Substitutions in an antibody Fv against a Bacillota peptidase domain protein

The target was the peptidase S24/S26A/S26B/S26C domain-containing protein from Bacillota.

Target sequence: MNYDYEGKENAITAEHLKNGEVCKVIGFGQSMSPILKSGQPVICEPVTEETDLKKNDIVLCKVKGKYYLHKISAIKNGVSYQISNNHGHVNGTISRNNIYGKVIEIL

Starting Fv, numbered sequentially along each chain: VH: QVQLVQSGAEVKKPGASVKVSCKASGYDFQVRNVHWVRQAPGQGLEWMGWIFAYNGRANYAQKVQGRVTMTADTSTSTAYMDLRSLRSDDTAVYYCARSIDLLALDVWGQGTTVTVSS VL: DIVMTQTPLSLSVTPGQPASISCKSSQSLVDYLGNNKLYWYLQKPGQPPQLLIYEASKRASGVPDRFSGSGSGTDFTLKISRVEAEDVGIYYCMQGLRRRATFGQGTKVEIK

Backbone model:
């Protein structure tokens, strides 16, 4: 059972990231422990075409209509990104278009 | 007690490289950024970039892009700044600093003097 | 990059008198949440810089209340209500709106 890290405000934050804003993101749940604790703020930079995304980067993304603050567990053919929690549960595989922010600081 | 302790002074010739270390203690090194800021003699502060220890990724100031590499070793809680192709105008005191909230630099190292002379 | 301009560059103050330092940015420093991403640092003689003010007006831990920051958008001010001998040094403003920081030129504060 995968827990969402972040609540309802993800769609609003995703729009700010699409507009080029560096955003503070606060999520809840245990799915990213011990790397992220429930209620722990992070700083996300926008993901653009030029953003370097690698395995283990923590991203704000959308998988099957649902927002996650989870990690990239695999990259396939340079264009597909497998998203999973910190406990081995795979949420799905998405394109870059569904990755809005990359974590650059944990607060 | 949050503390950043830097390596000792360096004297280098033009064209050489220098690697400055910054050992952190008193906080979770992995979750914070370490910034590098330099100050030439008699001059102001110049931001050089930051490293995020969790993913080992850095963001560099335009002026030093291509000549600097910032790294972090989470096993020793130590950040490094490697500046290559040194010129005399790289003579400066180099500071490391921890950030909170991205760019609020709340704890600073003692500084490392790098002198580049022929 | 965002250019930060400080005035004056040098300031000589009688002990116990107020001091005021201006910092202007080439772009608004207001982020998407309405916070001003402007920071003040003091570098005392022979010391590394120290954080005084974050987000334009919030005092860092341990900073005396004679230091205050104000301003919004592009125009910011640091005030010292009564300058003491320990306040001598160079004051820098810094913007932190984006991933890259920019410092002002610095303002040297001396005692007459």
């Amino acid at each position: 059972m995968n827990y969402d890290y972040e609540g309802k405000e993800n769609a609003i934050t995703a729009e700010h990231l699409k507009n080029g804003e560096v955003c503070k993101v606060i999520g809840f749940g245990q799915s990213m422990s011990p790397i992220l604790k429930s209620g722990q703020p992070v700083i996300c930079e926008p993901v653009t075409e030029e953003t370097d995304l690698k395995k283990n980067d923590i991203v704000l993304c959308k998988v099957k209509g649902k927002y996650y603050l989870h990690k990239i567990s695999a990259i396939k053919n340079g264009v597909s990104y497998q998203i999973s929690n910190n406990h081995g549960h795979v949420n799905g595989t998405i394109s870059r278009n569904n990755i809005y922010g990359k974590v650059i600081e944990i607060l | 007690q949050v503390q950043l302790v830097q390596s000792g002074a360096e004297v280098k010739k033009p064209g050489a490289s220098v690697k400055v270390s910054c050992k952190a203690s008193g906080y979770d090194f992995q979750v914070r950024n370490v910034h590098w800021v330099r100050q030439a003699p008699g001059q102001g502060l110049e931001w050089m970039g930051w490293i995020f220890a969790y993913n080992g990724r850095a963001n560099y100031a335009q002026k030093v892009q291509g000549r600097v590499t910032m790294t972090a070793d989470t096993s020793t809680s130590t950040a490094y700044m490697d500046l290559r192709s040194l010129r005399s105008d790289d003579t400066a005191v180099y500071y490391c600093a921890r950030s909170i909230d991205l760019l609020a630099l709340d704890v600073w190292g003692q500084g490392t003097t790098v002198t580049v002379s022929s | 990059d965002i250019v930060m301009t400080q005035t004056p560059l040098s300031l000589s103050v009688t002990p116990g008198q107020p001091a005021s330092i201006s910092c202007k940015s080439s772009q608004s420093l207001v982020d998407y949440l309405g916070n001003n991403k402007l920071y003040w640092y003091l570098q005392k003689p022979g010391q590394p810089p120290q954080l005084l003010i974050y987000e334009a007006s919030k005092r860092a831990s341990g900073v005396p209340d004679r230091f205050s920051g104000s301003g919004s958008g592009t125009d910011f001010t640091l005030k010292i209500s009564r300058v003491e001998a320990e306040d001598v040094g160079i004051y820098y403003c810094m913007q932190g709106l984006r991933r890259r920081a920019t410092f002002g030129q610095g303002t040297k504060v001396e005692i007459k």

None of these binders was made or tested, so every structure and binding effect described here is a prediction.

1. The candidate with VL tyrosine 32 changed to phenylalanine, in CDR-L1, was predicted to be a far weaker binder than the reference, the best design so far and at this point the starting Fv. VL Tyr32 had rested against the target's His16, Glu21 and Cys23 and hydrogen bonded to the backbone of its Lys24. Phenylalanine kept the ring without the hydroxyl, and the complex could no longer be modelled reliably. This suggested that the hydroxyl's hydrogen bond mattered greatly.

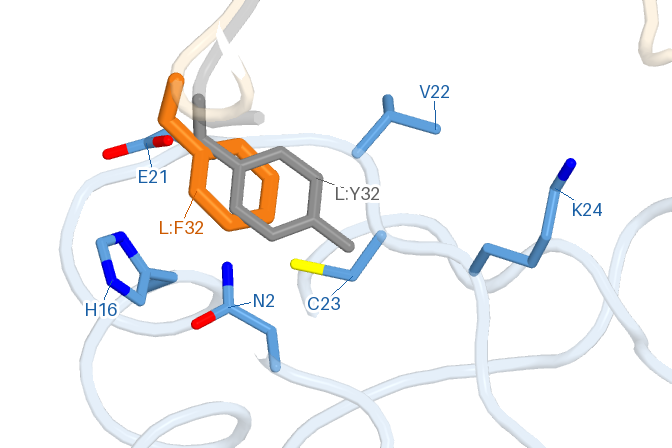
VL tyrosine 32 (gray) to phenylalanine (orange), with target residues including His16, Glu21, Cys23 and Lys24 in blue. Only one of the repeated predictions is pictured each time, with dashes for its possible hydrogen bonds; the discussion ignores those that don't recur across predictions.

2. When VL tyrosine 32 was changed to glutamate, predicted affinity fell far below that of the reference. No dependable binding arrangement emerged, so there were no new contacts to read. The substitution removed the aromatic ring and would have put a negative charge near target Glu21, and either change could have contributed.

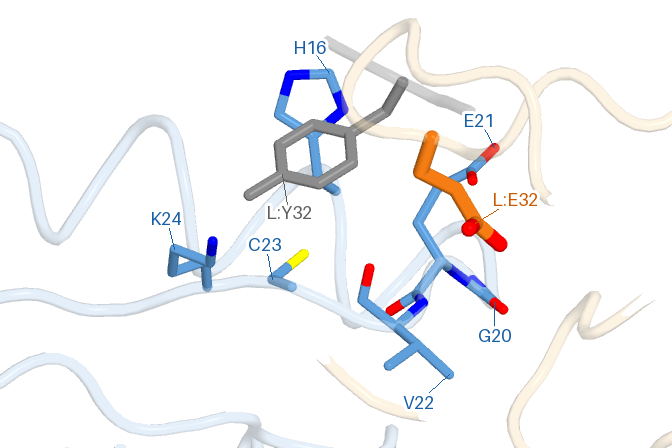
VL tyrosine 32 to glutamate, laid onto the earlier design's pose, with target His16, Glu21, Cys23 and Lys24.

3. Were VH asparagine 33 changed to aspartate, in CDR-H1, recognition of the target was expected to deteriorate sharply. In the reference, this asparagine hydrogen bonded to the backbone of target Ile104 and lay against Glu105, whereas the candidate's placement was uncertain. Aspartate has nearly the same shape, but its charged side chain cannot donate a hydrogen bond, and it was probably unwelcome beside a glutamate.

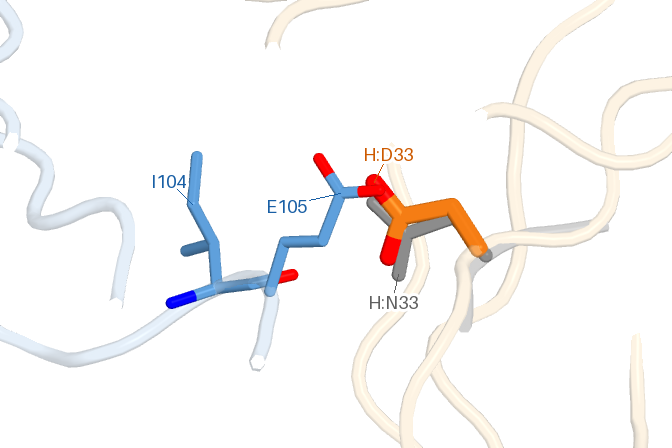
VH asparagine 33 to aspartate, laid onto the earlier design's pose, with target Ile104 and Glu105.

4. The candidate carrying VH leucine 102 to tyrosine, in CDR-H3, was compared with the reference, and its predicted binding was judged worse. Leucine had nestled against target Ile43 and Ile104 while its backbone hydrogen bonded to Glu105. Tyrosine kept that bond and the Ile43 contact but exchanged Ile104 for target Val22. A large, flat ring seemed to suit this aliphatic patch less well than a branched side chain.

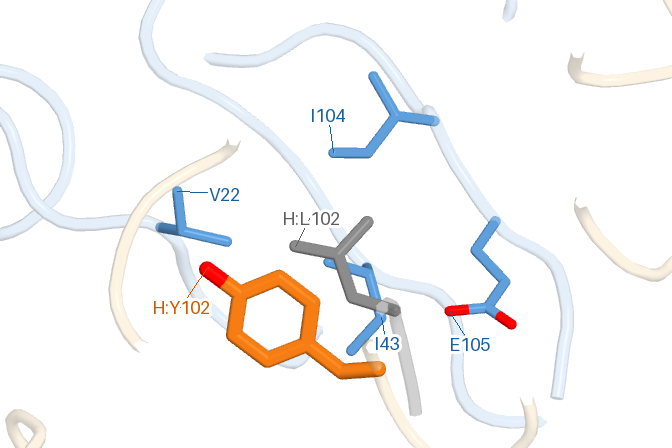
VH leucine 102 to tyrosine, with target Val22, Ile43, Ile104 and Glu105.

5. With VH phenylalanine 52 changed to tryptophan, in CDR-H2, the Fv was computed to be a much weaker binder than the reference. The phenyl ring had lain along a target strand, touching Val103, Ile104, Glu105 and Ile106. With tryptophan, the Fv found no convincing position on the target. Both side chains are aromatic, so the likely difficulty was the size and shape of the indole.

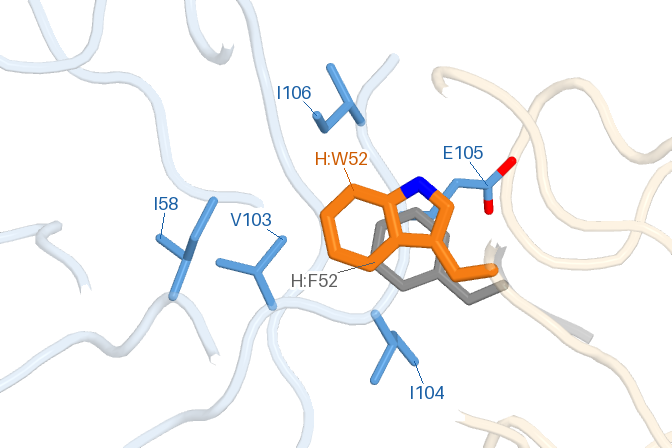
VH phenylalanine 52 to tryptophan, with target Ile58 and Val103 through Ile106.

6. When VH phenylalanine 52 was changed to arginine, modelled affinity dropped steeply from the reference level. Again the complex was too uncertain for its contacts to be described. A flexible, charged side chain was presumably a poor replacement for a phenyl ring on the largely hydrophobic stretch from target Val103 to Ile106.

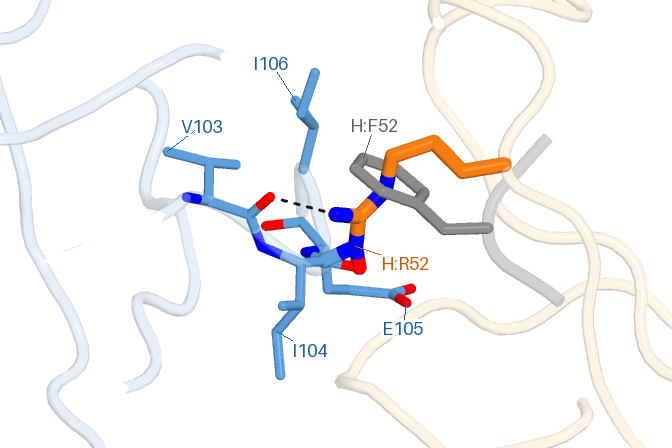
VH phenylalanine 52 to arginine, with target Val103, Ile104, Glu105 and Ile106.

7. Should VL tyrosine 32 be changed to lysine, the prediction ran, recognition would be far poorer than with the reference. A positive charge might have seemed a good partner for target Glu21, but no reliable bound structure resulted. Lysine probably could not reproduce both the ring's packing and the hydrogen bond to the backbone of target Lys24.

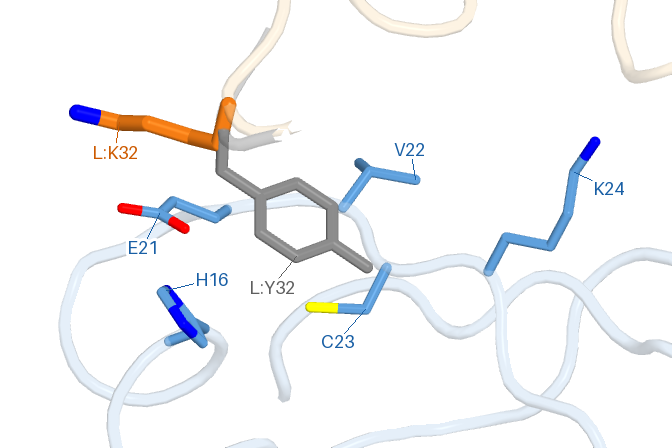
VL tyrosine 32 to lysine, with target His16 and Glu21 through Lys24.

8. The VH asparagine 33 to arginine candidate was set against the reference, and its computed binding was judged far worse. Arginine offered a charge opposite to that of target Glu105, yet the Fv could not be placed with confidence. Taken with the aspartate result, this suggested that the site favored a short, neutral amide able to bond to the backbone of target Ile104.

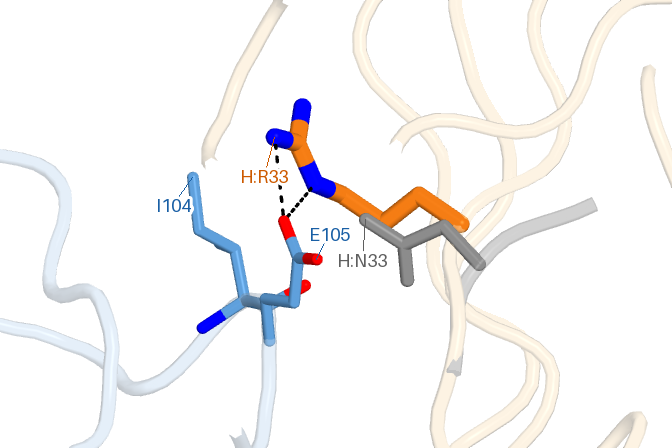
VH asparagine 33 to arginine, with target Ile104 and Glu105.

9. The candidate with VH leucine 102 changed to phenylalanine was predicted to bind more weakly than the reference. Like leucine, phenylalanine touched target Ile43 and Ile104 and bonded through its backbone to Glu105. The backbone of VL Tyr32 even gained a hydrogen bond to target Glu21. The contacts therefore did not explain the decline, although both rings tried at VH position 102 had now fared worse than leucine.

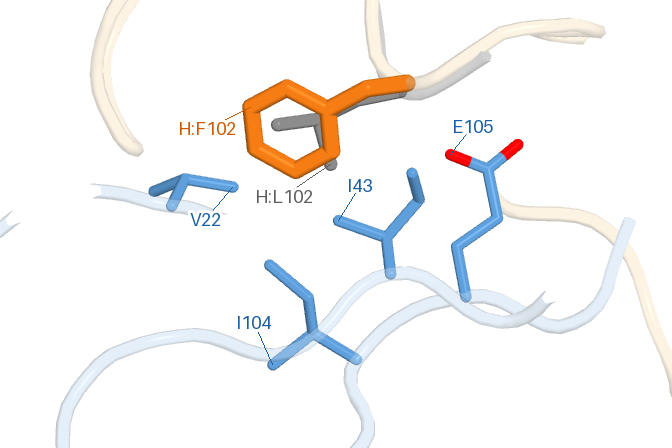
VH leucine 102 to phenylalanine, with target Val22, Ile43, Ile104 and Glu105.

10. When VH valine 31 was changed to threonine, in CDR-H1, predicted affinity rose, and this candidate became the reference. Both residues leaned on target Ile106 and shared a backbone-to-backbone hydrogen bond with it. The difference appeared nearby, where the backbone of VH Asn33 gained a hydrogen bond to target Glu105. Threonine keeps valine's branched shape with a hydroxyl in place of a methyl, and it may have helped the loop settle against the strand.

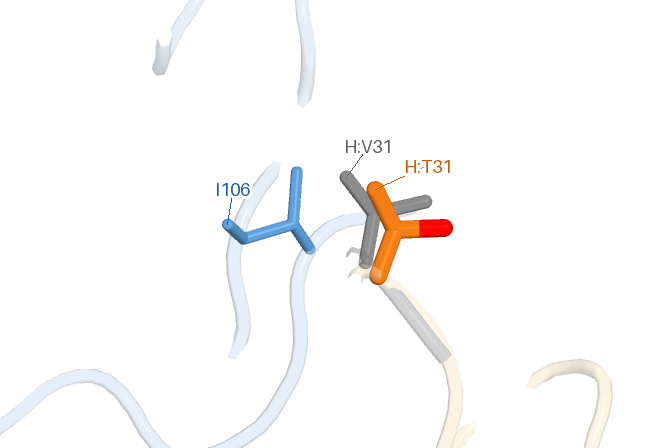
VH valine 31 to threonine, with target Ile106.

11. Were VL tyrosine 32 changed to asparagine, recognition was expected to fall far short of the new reference. Asparagine only grazed target Glu21, Val22 and Cys23, giving up tyrosine's packing and its bond to the Lys24 backbone. The newly gained bond between VH Asn33 and target Glu105 also disappeared. The amide was apparently too short to stand in for a hydroxyl held out on a ring.

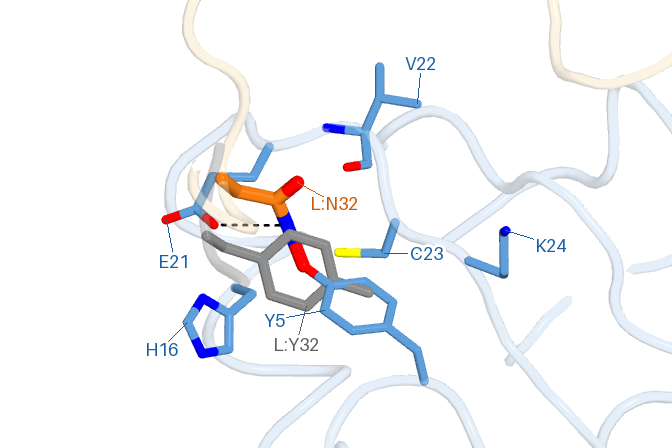
VL tyrosine 32 to asparagine, with target Tyr5, His16 and Glu21 through Lys24.

12. The candidate carrying VH isoleucine 100 to leucine, in CDR-H3, was weighed against the reference, and its predicted binding was judged better. It became the reference, with VH Thr31 retained. Both isomers made only glancing contact with target Leu107, so the contacts left the gain unexplained. Moving the side chain's branch away from the backbone might have eased the conformation of the loop.

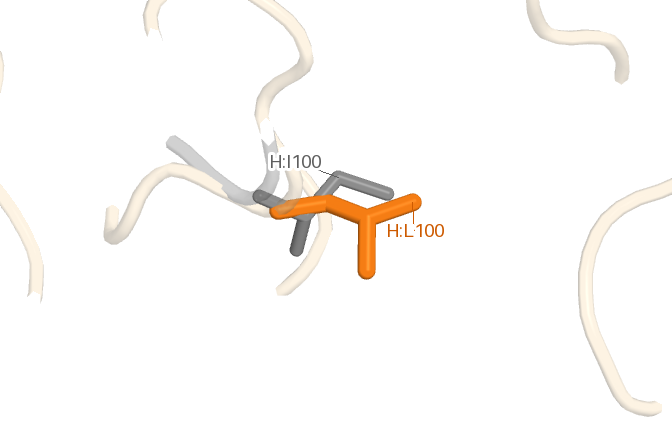
VH isoleucine 100 to leucine, with no target residue near enough to be drawn.

13. With VL arginine 99 changed to glutamine, in CDR-L3, the Fv was modelled as a stronger binder than the reference and replaced it, keeping VH Thr31 and Leu100. Arginine had lain against target Glu45 in a salt bridge. Glutamine hydrogen bonded to that glutamate and added packing against target Val22 and Ile104. Meanwhile, VH Arg57 moved its salt bridge from target Asp57 to Glu45 and left the like-charged target Lys54, and VH Asn55 gained a hydrogen bond to target Asp57. The neutral side chain may thus have helped both through its own packing and by freeing the glutamate for another partner.

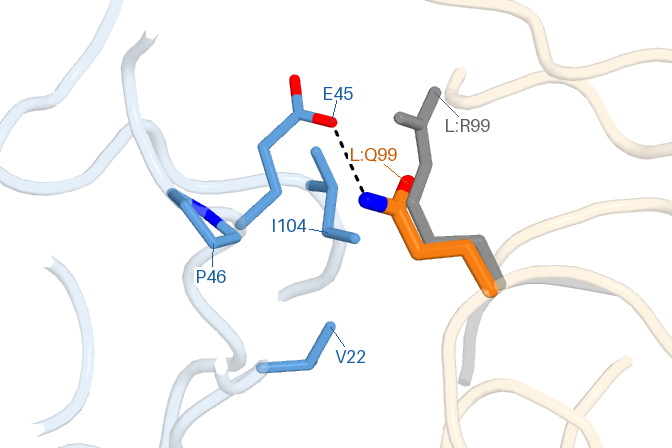
VL arginine 99 to glutamine, with target Val22, Glu45, Pro46 and Ile104.

14. When VL tyrosine 32 was changed to serine, computed affinity fell below that of the updated reference. Serine touched target Glu21 and hydrogen bonded to it, but lost the packing with His16 and Cys23 and the bond to the Lys24 backbone. A hydroxyl so close to the main chain seemed to replace only part of what tyrosine had supplied.

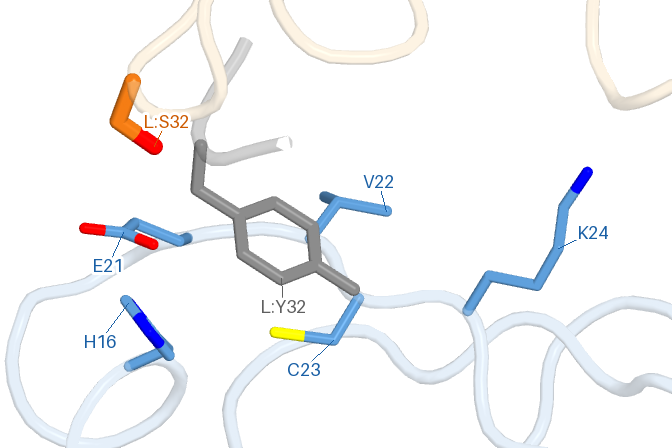
VL tyrosine 32 to serine, with target His16 and Glu21 through Lys24.

15. Should VH leucine 102 be changed to asparagine, the prediction indicated, recognition would deteriorate greatly relative to the reference. Asparagine still touched target Ile43 but lost the packing with Ile104 and the backbone's bond to Glu105. Elsewhere, VH Arg32 no longer rested on target Glu105, and VL Gln99 lost its bond to target Glu45. Since asparagine is close to leucine in size, its polarity on a hydrophobic patch was the likely cause.

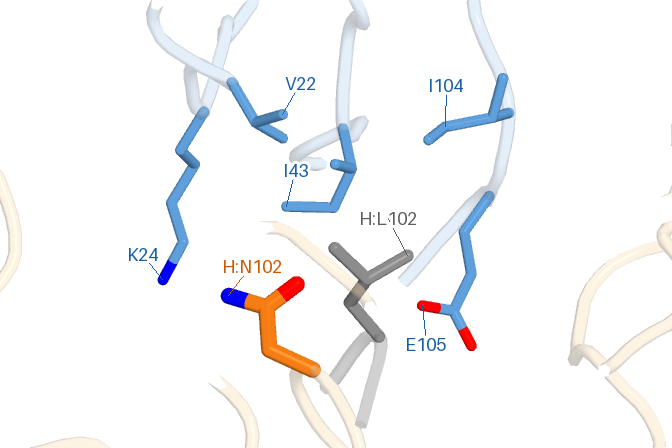
VH leucine 102 to asparagine, with target Val22, Lys24, Ile43, Ile104 and Glu105.

16. The VH asparagine 55 to threonine candidate, altered in CDR-H2, was compared with the reference, and its modelled binding was judged worse. Asparagine had hydrogen bonded to target Asp57, which threonine scarcely reached, and neighboring VH Tyr54 lost its packing and hydrogen bond with target Asn56. VH Arg57 gained a salt bridge and a hydrogen bond with target Asp52 but came close to the positive target Lys54 again. Those new bonds apparently did not make up for the losses along the loop.

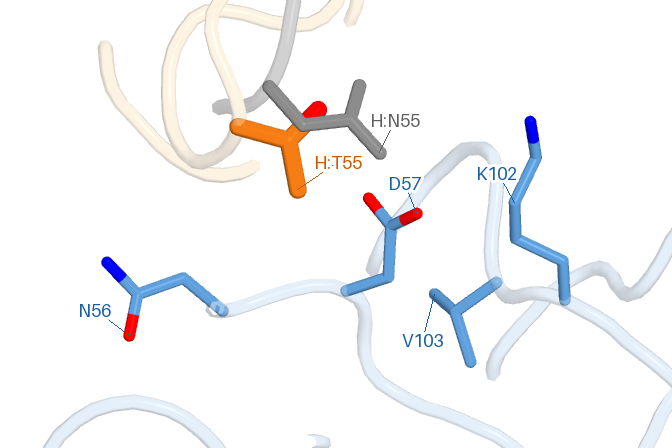
VH asparagine 55 to threonine, with target Asn56, Asp57, Lys102 and Val103.

17. The candidate with VL glutamine 99 changed to asparagine was predicted to bind comparably to the reference, which was kept. The shorter amide preserved the hydrogen bond to target Glu45 but gave up the packing against Val22 and Ile104. This suggested that the packing was dispensable, and that glutamine's advantage over arginine had come more from being a neutral hydrogen-bonding partner.

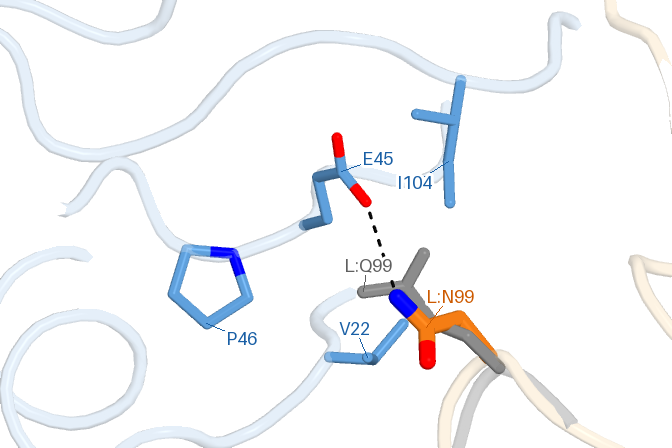
VL glutamine 99 to asparagine, with target Val22, Glu45, Pro46 and Ile104.

The best design overall was candidate 13, which combined VH valine 31 to threonine, VH isoleucine 100 to leucine and VL arginine 99 to glutamine. It was predicted to bind far better than the starting Fv, and its interface was modelled with confidence.

Final Fv: VH: QVQLVQSGAEVKKPGASVKVSCKASGYDFQTRNVHWVRQAPGQGLEWMGWIFAYNGRANYAQKVQGRVTMTADTSTSTAYMDLRSLRSDDTAVYYCARSLDLLALDVWGQGTTVTVSS VL: DIVMTQTPLSLSVTPGQPASISCKSSQSLVDYLGNNKLYWYLQKPGQPPQLLIYEASKRASGVPDRFSGSGSGTDFTLKISRVEAEDVGIYYCMQGLRQRATFGQGTKVEIK

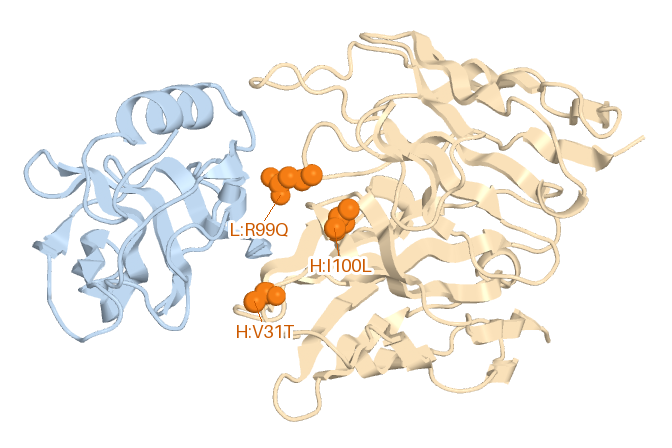
The whole final complex, with the target in pale blue, the binder in pale orange and the side chains that differ from the start as orange spheres.

The predictions favored a binder that met the target strand from Val103 to Ile106 with closely fitted hydrophobic side chains and hydrogen bonds involving the backbone. That meant a phenyl ring at VH 52, a small neutral amide at VH 33 and an aliphatic leucine at VH 102. Beside target His16 and Glu21 to Lys24, they favored tyrosine at VL 32, apparently for its ring and hydroxyl together. VH Trp50 on target Ile104, VH Ser99 on target Glu105 and the salt bridge from VH Asp101 to target Lys24 also belonged to the interface, but were never varied.

Around this core, the predictions preferred neutral amides facing two target acids: asparagine at VH 55 for Asp57, and glutamine or asparagine at VL 99 for Glu45, which also paired with VH Arg57. Threonine at VH 31 and leucine at VH 100 were favored too, perhaps through loop shape. The substitutions to avoid were bulkier aromatics at VH 52 or 102, a polar residue at VH 102, smaller side chains at VL 32, and charges at VL 32, VH 33 or VH 52, even where an opposite charge lay nearby on the target.